Engineer: The target is a DUF4783 domain-containing protein from Cytophagales: MMRTFKMKDFLLLLLTISLFTFTGHTLQAQSDVTNGAKAALKSGNSRELAKYFNSSIELIVEAENVDMDKVSNAQAELILKTFFQKYPAKDFTYGHQGSSPEGLQYSTGTYQSANGSFLVYMVVKQFGGKYLIDRIDFRNQ

The starting antibody Fv, numbered sequentially along each chain, is: VH: QVQLVQSGAEVKKPGASVKVSCKAFGYTFTGSNIHWVRQAPGQGLEWVGWINILFVLIYYAQKFQGRVTMTRDTSISTAYMELSRLRSDDTAVYYCARRKQGGRGILVSWGQGTMVTVSS VL: DIQMTQSPSSVSASVGDRVTIACQASQYIGNYLNWYQQRPGKAPQLLIYAASKLQSGVPSRFSGSGSGTDFTLTINSLQPEDFATYYCQQAYSFRLTFGGGTKLEIK

Modelled complex:
């Protein structure tokens, strides 16, 4: 595959987007996703969390026996609504946050509910200058 | 006691379809996944696919994509696997199995098996 | 798909023997490795999950070890009811795969 072609096309696209969106508009920053996801998780709000999803994501929710490499944003919202109803949020705190040499951005955290505690693993990727959640796991501890 | 009870043996001709049922007892049917695994005579185990009962999320093994359909009826706690365009090499015992709650891909309870024979 | 290779394909042993069965994955699978016992004419039964955790009701003479790509099932002090076929199975992928099986026969 010709990465040079793809990179050149991406750079040209990013330039044109910057020229059209610089006044009063900003691309969704990584910190916006990180902070927005935390707020949504702390409140157990699947609709708010899904605002940060890519159009489809990898989703693992062990308590619901969901292990899918691809679900639509709408399916993920529905599955997580059921999970948050069963395990109402008390708190969410980030643990480790980092990036890979390939530019993947990942976070771990703990989702706390009266009914259980869950390890959360989240992957954020950039899609055309916009940061979106590409994967989220809720794993039993 | 958890129990999975499957439908009886089937004899089919090539080109036909077969639908195997798996009735669940002793646990909340919508609270787990059902997997289907087959075993040809004298051969090893081969995974066919799984269905999440609550959300109707389905994964098929690549070799069965387009020929297998997994469904369920929650009113009678029964899962189904239908295999179409049968060939002689589809002759096998077909098992349903329940996923261990919260355990990814752990097949904790198995049905007794359904022999499907495909012969001309 | 992740290929699972079991060895040996068969083994002859006597009551009281210690037997080991190997399972190798074609790629890293962490500890997502399960072991099943299948007696002749019966459905498989879960023995070990997560590489080393013993399923409820399984005798302590069974043990599992390994992580990553290389796994071992060990049966200490074989009993007559242990003569069966054993399968490893990975659950790392969304699509499950089984090893080819190891038949344990009485010597």
């Amino acid at each position: 595959m010709m990465r040079t072609f793809k990179m050149k096309d991406f750079l040209l696209l990013l330039l044109t987007i910057s020229l059209f969106t610089f006044t009063g508009h900003t691309l969704q920053a990584q910190s916006d996703v990180t902070n927005g996801a935390k707020a949504a998780l702390k409140s157990g709000n699947s609709r708010e969390l899904a605002k940060y999803f890519n159009s489809s994501i990898e989703l693992i929710v062990e308590a619901e026996n969901v292990d899918m490499d691809k679900v639509s944003n709408a399916q993920a919202e529905l599955i997580l609504k059921t999970f948050f109803q069963k395990y109402p949020a008390k708190d969410f705190t980030y643990g480790h946050q980092g990036s890979s040499p390939e530019g993947l951005q990942y976070s771990t955290g703990t989702y706390q509910s009266a009914n259980g505690s869950f390890l959360v693993y989240m992957v954020v990727k950039q899609f055309g200058g916009k940061y979106l959640i590409d994967r989220i796991d809720f794993r039993n501890q | 006691q958890v129990q999975l009870v499957q439908s009886g043996a089937e004899v089919k001709k090539p080109g036909a379809s077969v639908k195997v049922s798996c009735k669940a007892f002793g646990y909340t049917f919508t609270g787990s996944n059902i997997h289907w695994v087959r075993q040809a005579p004298g051969q090893g185990l081969e995974w066919v696919g799984w269905i999440n009962i609550l959300f109707v999320l389905i994964y098929y093994a690549q070799k069965f994509q387009g020929r297998v359909t997994m469904t369920r009826d929650t009113s009678i706690s029964t899962a189904y696997m239908e295999l179409s365009r049968l060939r002689s090499d589809d002759t096998a015992v077909y098992y349903c199995a329940r996923r261990k709650q919260g355990g990814r891909g752990i097949l904790v309870s198995w049905g007794q098996g359904t022999m499907v024979t495909v012969s001309s | 798909d992740i290929q699972m290779t079991q060895s040996p394909s068969s083994v002859s042993a006597s009551v009281g023997d210690r037997v080991t069965i190997a399972c190798q994955a074609s790629q890293y699978i962490g500890n997502y490795l399960n072991w099943y016992q299948q007696r002749p004419g019966k459905a498989p039964q879960l023995l070990i999950y997560a590489a080393s955790k013993l399923q409820s009701g399984v005798p302590s003479r069974f043990s599992g070890s390994g992580s990553g790509t290389d796994f071992t099932l060990t049966i200490n002090s074989l009993q007559p009811e242990d003569f069966a076929t054993y399968y490893c199975q990975q659950a790392y992928s969304f699509r499950l795969t089984f090893g080819g099986g190891t038949k344990l026969e009485i010597k």

Analyst: All structures and binding effects here are computed rather than measured.

Engineer: What happens with heavy-chain Asn33 to Gln, Phe55 to Leu and Gly102 to Thr?

Analyst: Asn33 and Gly102 hydrogen-bond with target Asn65, while Phe55 rests against target Glu64, Val66, Ile79 and Thr82. Predicted affinity falls sharply. No reliable pose emerges, and the swaps' separate effects are unknown.

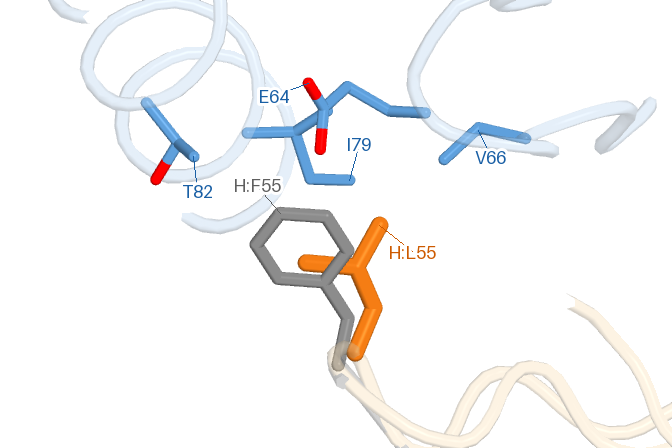
Heavy-chain Phe55 (gray) to Leu (orange), overlaid on the parent's pose, with target Glu64, Val66, Ile79 and Thr82 (blue). Here and below, any dashes link polar atoms that lie close in one sampled model; only those that persist from model to model count as bonds in the text.

Engineer: And heavy-chain Gly31 to Asp?

Analyst: The glycine's backbone hydrogen-bonds to target Asn65. Predicted affinity rises, making this mutant the parent. Asp keeps that bond, and heavy-chain Leu57 gains contact with target Gln75, but neither clearly explains the improvement.

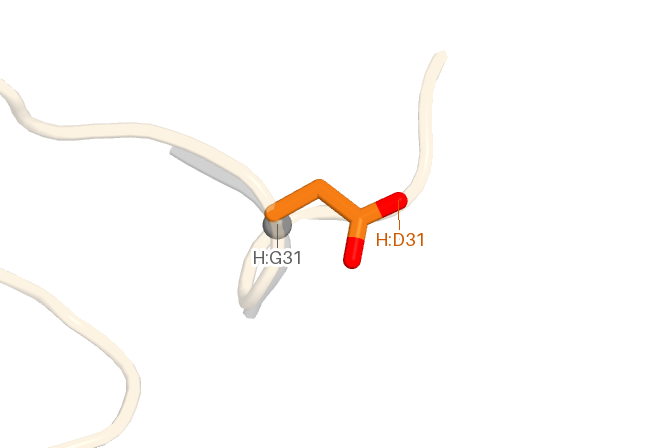
Heavy-chain Gly31 to Asp, with no target residue close enough to draw.

Engineer: What about heavy-chain Tyr59 to Arg with Gln101 to Leu?

Analyst: Tyr59 lies against target Met68 and hydrogen-bonds to Asp69; Gln101 bonds to target Asn65 and the Ala63 backbone. Here predicted affinity falls. Arg forms a salt bridge with target Asp69 but gives up the ring's packing, and Leu cannot make glutamine's hydrogen bonds. Either loss could be responsible.

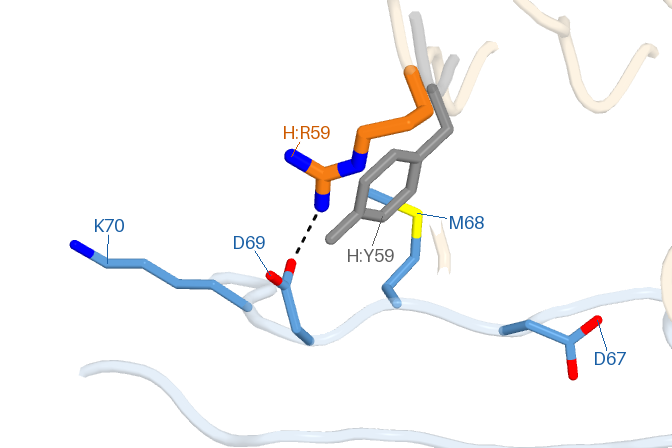
Heavy-chain Tyr59 to Arg beside target Asp67, Met68, Asp69 and Lys70.

Engineer: How do heavy-chain Gln101 to Ile and Gly102 to Lys fare with light-chain Phe94 to Lys?

Analyst: Gln101 makes those same bonds, Gly102 grazes the target, and Phe94 covers target Glu58, Ile60 and Asp67 through Asp69. The combination lowers predicted affinity. Light-chain Lys94 pairs with all three acidic residues, but heavy-chain Arg99 loses its bridge to target Asp67, and heavy-chain Ile101 finds no lasting contact. The new bridges may come at the expense of existing interactions.

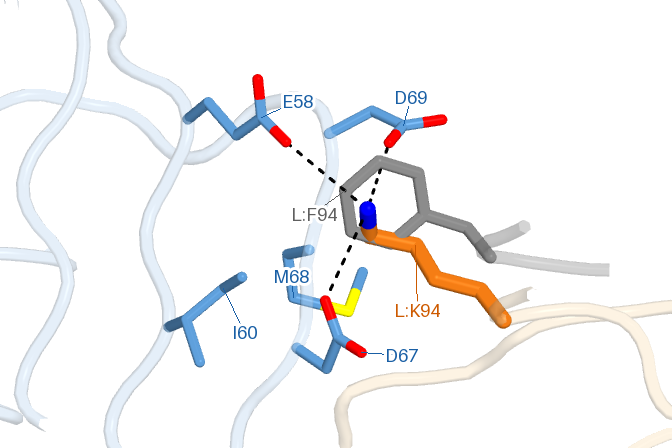
Light-chain Phe94 to Lys among target Glu58, Ile60, Asp67, Met68 and Asp69.

Engineer: Take heavy-chain Tyr59 to Lys with Arg99 to His.

Analyst: Tyr59 contacts target Met68 and Asp69; Arg99, in CDR-H3, bonds to target Asn65 and bridges to Asp67. Predicted affinity rises, and both swaps carry forward. Lys bridges to target Asp69 while still touching Met68, which Arg59 did not manage. His sits against target Asn65, whose backbone partners shift from heavy-chain Asp31 to Asn33 and Lys100. Lysine's blend of charge and packing may help.

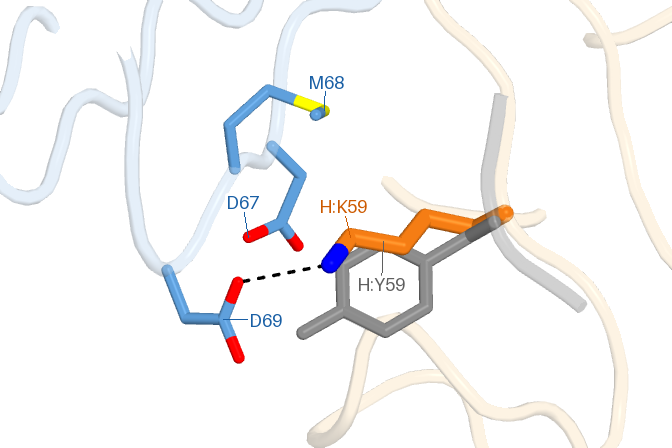
Heavy-chain Tyr59 to Lys beside target Asp67, Met68 and Asp69.

Engineer: What does heavy-chain Lys59 to Tyr do alone?

Analyst: Lys holds target Met68 and Asp69. With the swap, predicted affinity falls. Tyr touches both but offers a hydrogen bond in place of the salt bridge, suggesting that the charge matters in this parent.

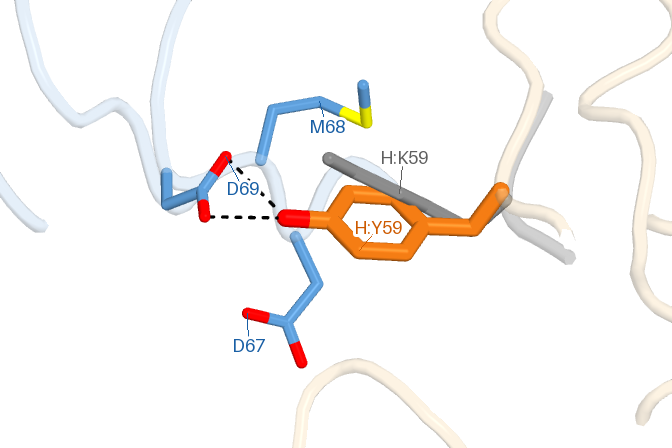
Heavy-chain Lys59 to Tyr with target Asp67, Met68 and Asp69.

Engineer: And heavy-chain Asn33 to Asp?

Analyst: This CDR-H1 asparagine nestles against target Asn65 and hydrogen-bonds to its backbone. There is a steep fall in predicted affinity, with no dependable pose. Asp has a similar shape, but its side chain cannot donate a hydrogen bond, and its charge probably suits this acidic surface poorly.

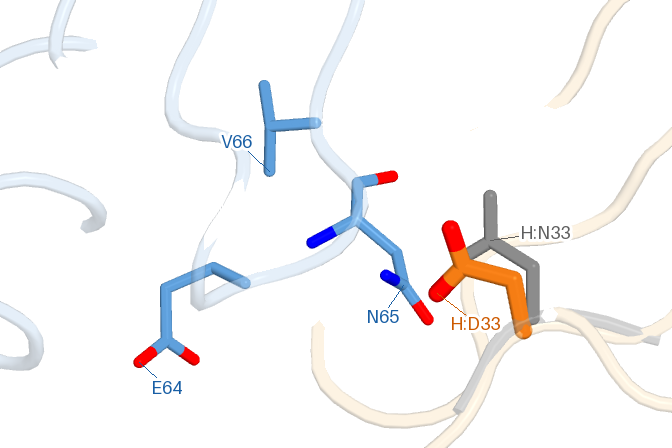
Heavy-chain Asn33 to Asp, overlaid on the parent's pose, with target Glu64, Asn65 and Val66.

Engineer: What about heavy-chain Gly103 to Ser?

Analyst: Gly103, in CDR-H3, only brushes target Glu62 and Asn65. Predicted affinity rises, so this becomes the parent. Ser touches just as lightly, but backbone bonds to target Asn65 move from heavy-chain Asn33 and Lys100 to Asp31 and Gly102. Being less flexible than glycine, serine may steady the loop.

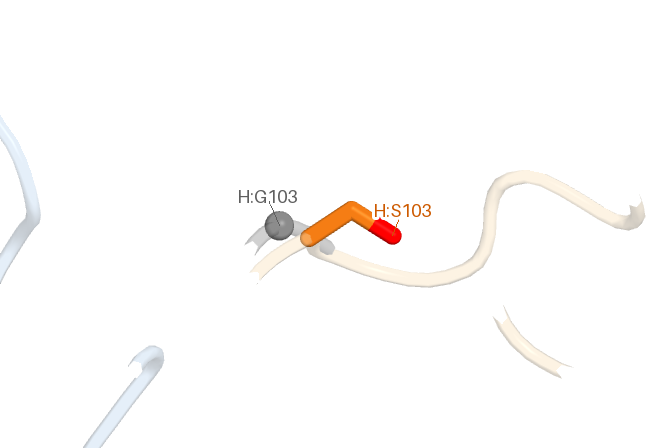
Heavy-chain Gly103 to Ser, with no target residue near enough to show.

Engineer: With that serine present, how does heavy-chain Lys59 to Tyr fare?

Analyst: Lys still meets target Met68 and bridges to Asp69. Again, predicted affinity falls. Tyr hydrogen-bonds to target Asp69 and heavy-chain Gln101 regains its bonds, apparently too little to replace the charge pair.

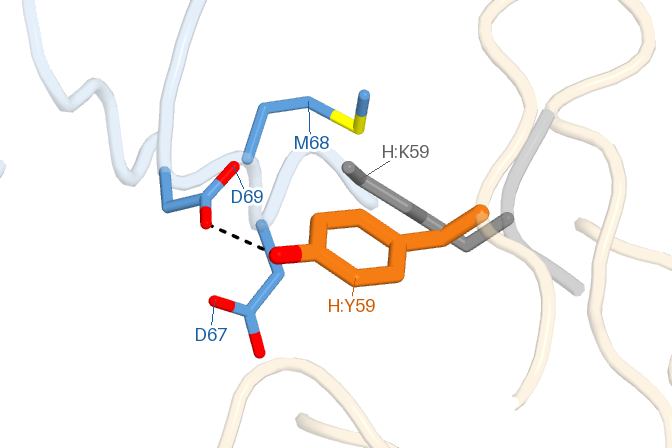
Heavy-chain Lys59 to Tyr near target Asp67, Met68 and Asp69.

Engineer: And heavy-chain Leu54 to Tyr?

Analyst: Leu54, in CDR-H2, skims target Glu64 and Thr82. Predicted affinity holds about level, and the parent stays. Tyr only grazes target Thr82, so the position seems peripheral, although heavy-chain Gln101 recovers its bonds here too.

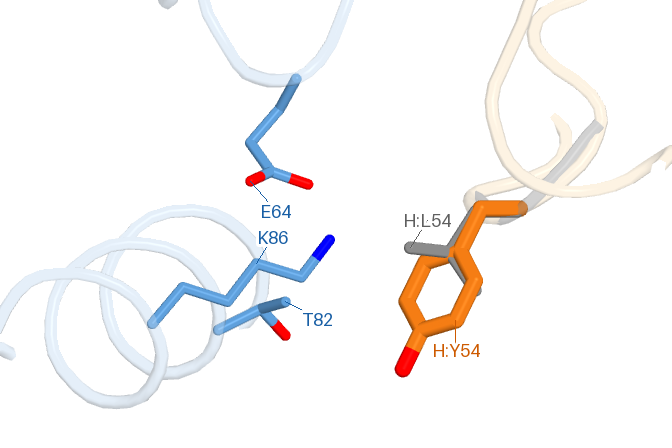
Heavy-chain Leu54 to Tyr near target Glu64, Thr82 and Lys86.

Engineer: What comes of heavy-chain Ser32 to His?

Analyst: Ser32 has only faint contact with target Asn65. Predicted affinity falls. His touches it just as faintly, so the contacts leave this unexplained.

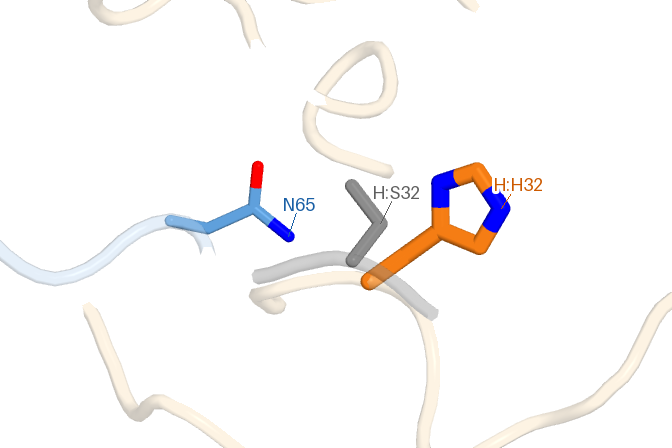
Heavy-chain Ser32 to His beside target Asn65.

Engineer: How about light-chain Ser93 to Glu?

Analyst: This CDR-L3 serine scarcely reaches target Asp67. Predicted affinity is essentially unchanged, and the swap is not kept. Glu also stays at the margin, perhaps too distant for repulsion to matter.

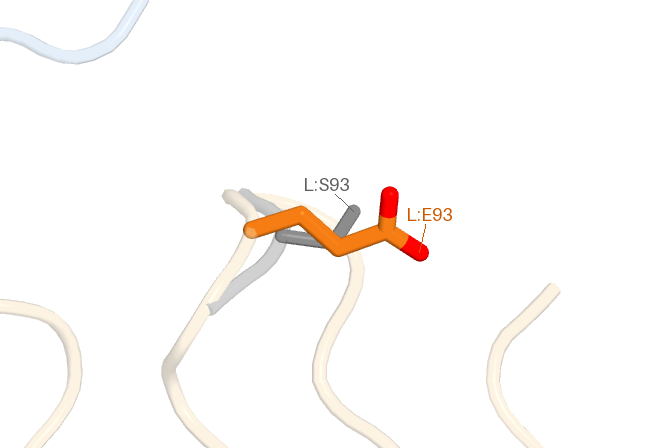
Light-chain Ser93 to Glu, with no target residue close enough to draw.

Engineer: What about heavy-chain Lys59 to Tyr and His99 to Arg, plus light-chain Phe94 to Gly?

Analyst: Lys59 contacts target Met68 and Asp69, His99 meets target Asn65, and Phe94 leans on target Asp67 and Asp69. Together the swaps raise predicted affinity, giving a new parent. Tyr59 now bonds to both the backbone and side chain of target Asp69, and Arg99 takes over a bridge to target Asp67 from heavy-chain Arg104. Gly94 makes little contact. Removing the light-chain ring may let the heavy chain settle better, but no mutant isolates that swap.

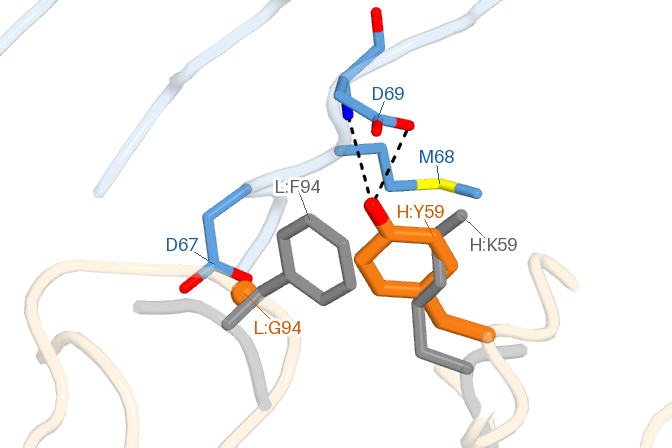
Heavy-chain Lys59 to Tyr and light-chain Phe94 to Gly, with target Asp67, Met68 and Asp69.

Engineer: And heavy-chain Ser32 to Gly with Leu57 to Val?

Analyst: Ser32 brushes target Asn65, while Leu57 fits against target Val66, Met68 and Ile79. Predicted affinity falls a long way, leaving no trustworthy pose. Val may be too short for that hydrophobic patch, or Gly may loosen CDR-H1.

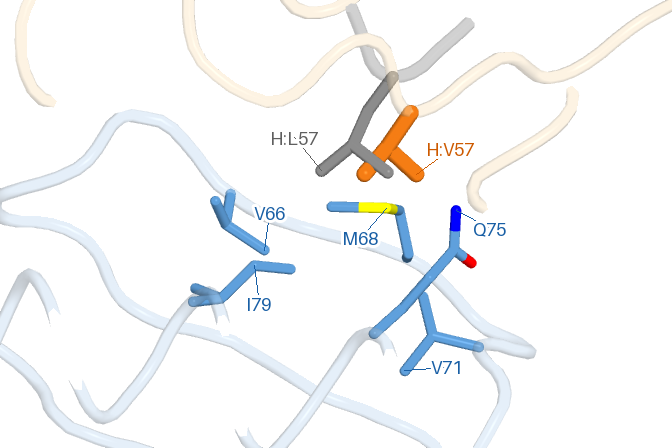
Heavy-chain Leu57 to Val with target Val66, Met68, Val71, Gln75 and Ile79.

Engineer: Which design ranks highest overall?

Analyst: The current parent, whose predicted affinity is far above the start's. Its net swaps are heavy-chain Gly31 to Asp and Gly103 to Ser, and light-chain Phe94 to Gly: VH: QVQLVQSGAEVKKPGASVKVSCKAFGYTFTDSNIHWVRQAPGQGLEWVGWINILFVLIYYAQKFQGRVTMTRDTSISTAYMELSRLRSDDTAVYYCARRKQGSRGILVSWGQGTMVTVSS VL: DIQMTQSPSSVSASVGDRVTIACQASQYIGNYLNWYQQRPGKAPQLLIYAASKLQSGVPSRFSGSGSGTDFTLTINSLQPEDFATYYCQQAYSGRLTFGGGTKLEIK

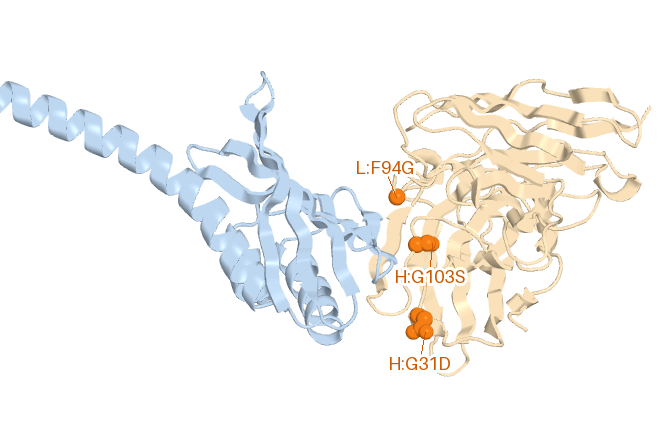
The final complex, target pale blue and binder pale orange, with side chains that differ from the start as orange spheres.

Engineer: What does this target want from a binder?

Analyst: The predictions favor hydrogen bonds along target Ala63 to Asn65, supplied by the amides of heavy-chain Asn33, Asn52 and Gln101 and the backbones of Asp31 and Gly102. Hydrophobic heavy-chain Trp50, Phe55 and Leu57 cover target Val66, Met68 and Ile79. Positive heavy-chain Arg99 and Arg104 pair with target Asp67 and Glu62.

For target Asp69, the preferred partner at heavy-chain position 59 may depend on its neighbors. Lys ranks higher alongside heavy-chain His99 and light-chain Phe94, while the best design combines Tyr with heavy-chain Arg99 and light-chain Gly94.

On the heavy chain, the predictions also favor Ser103 and avoiding Asp33 or His32. Shortening heavy-chain Phe55 or Leu57, or making Gln101 hydrophobic, looks risky too, though that evidence comes only from combined swaps.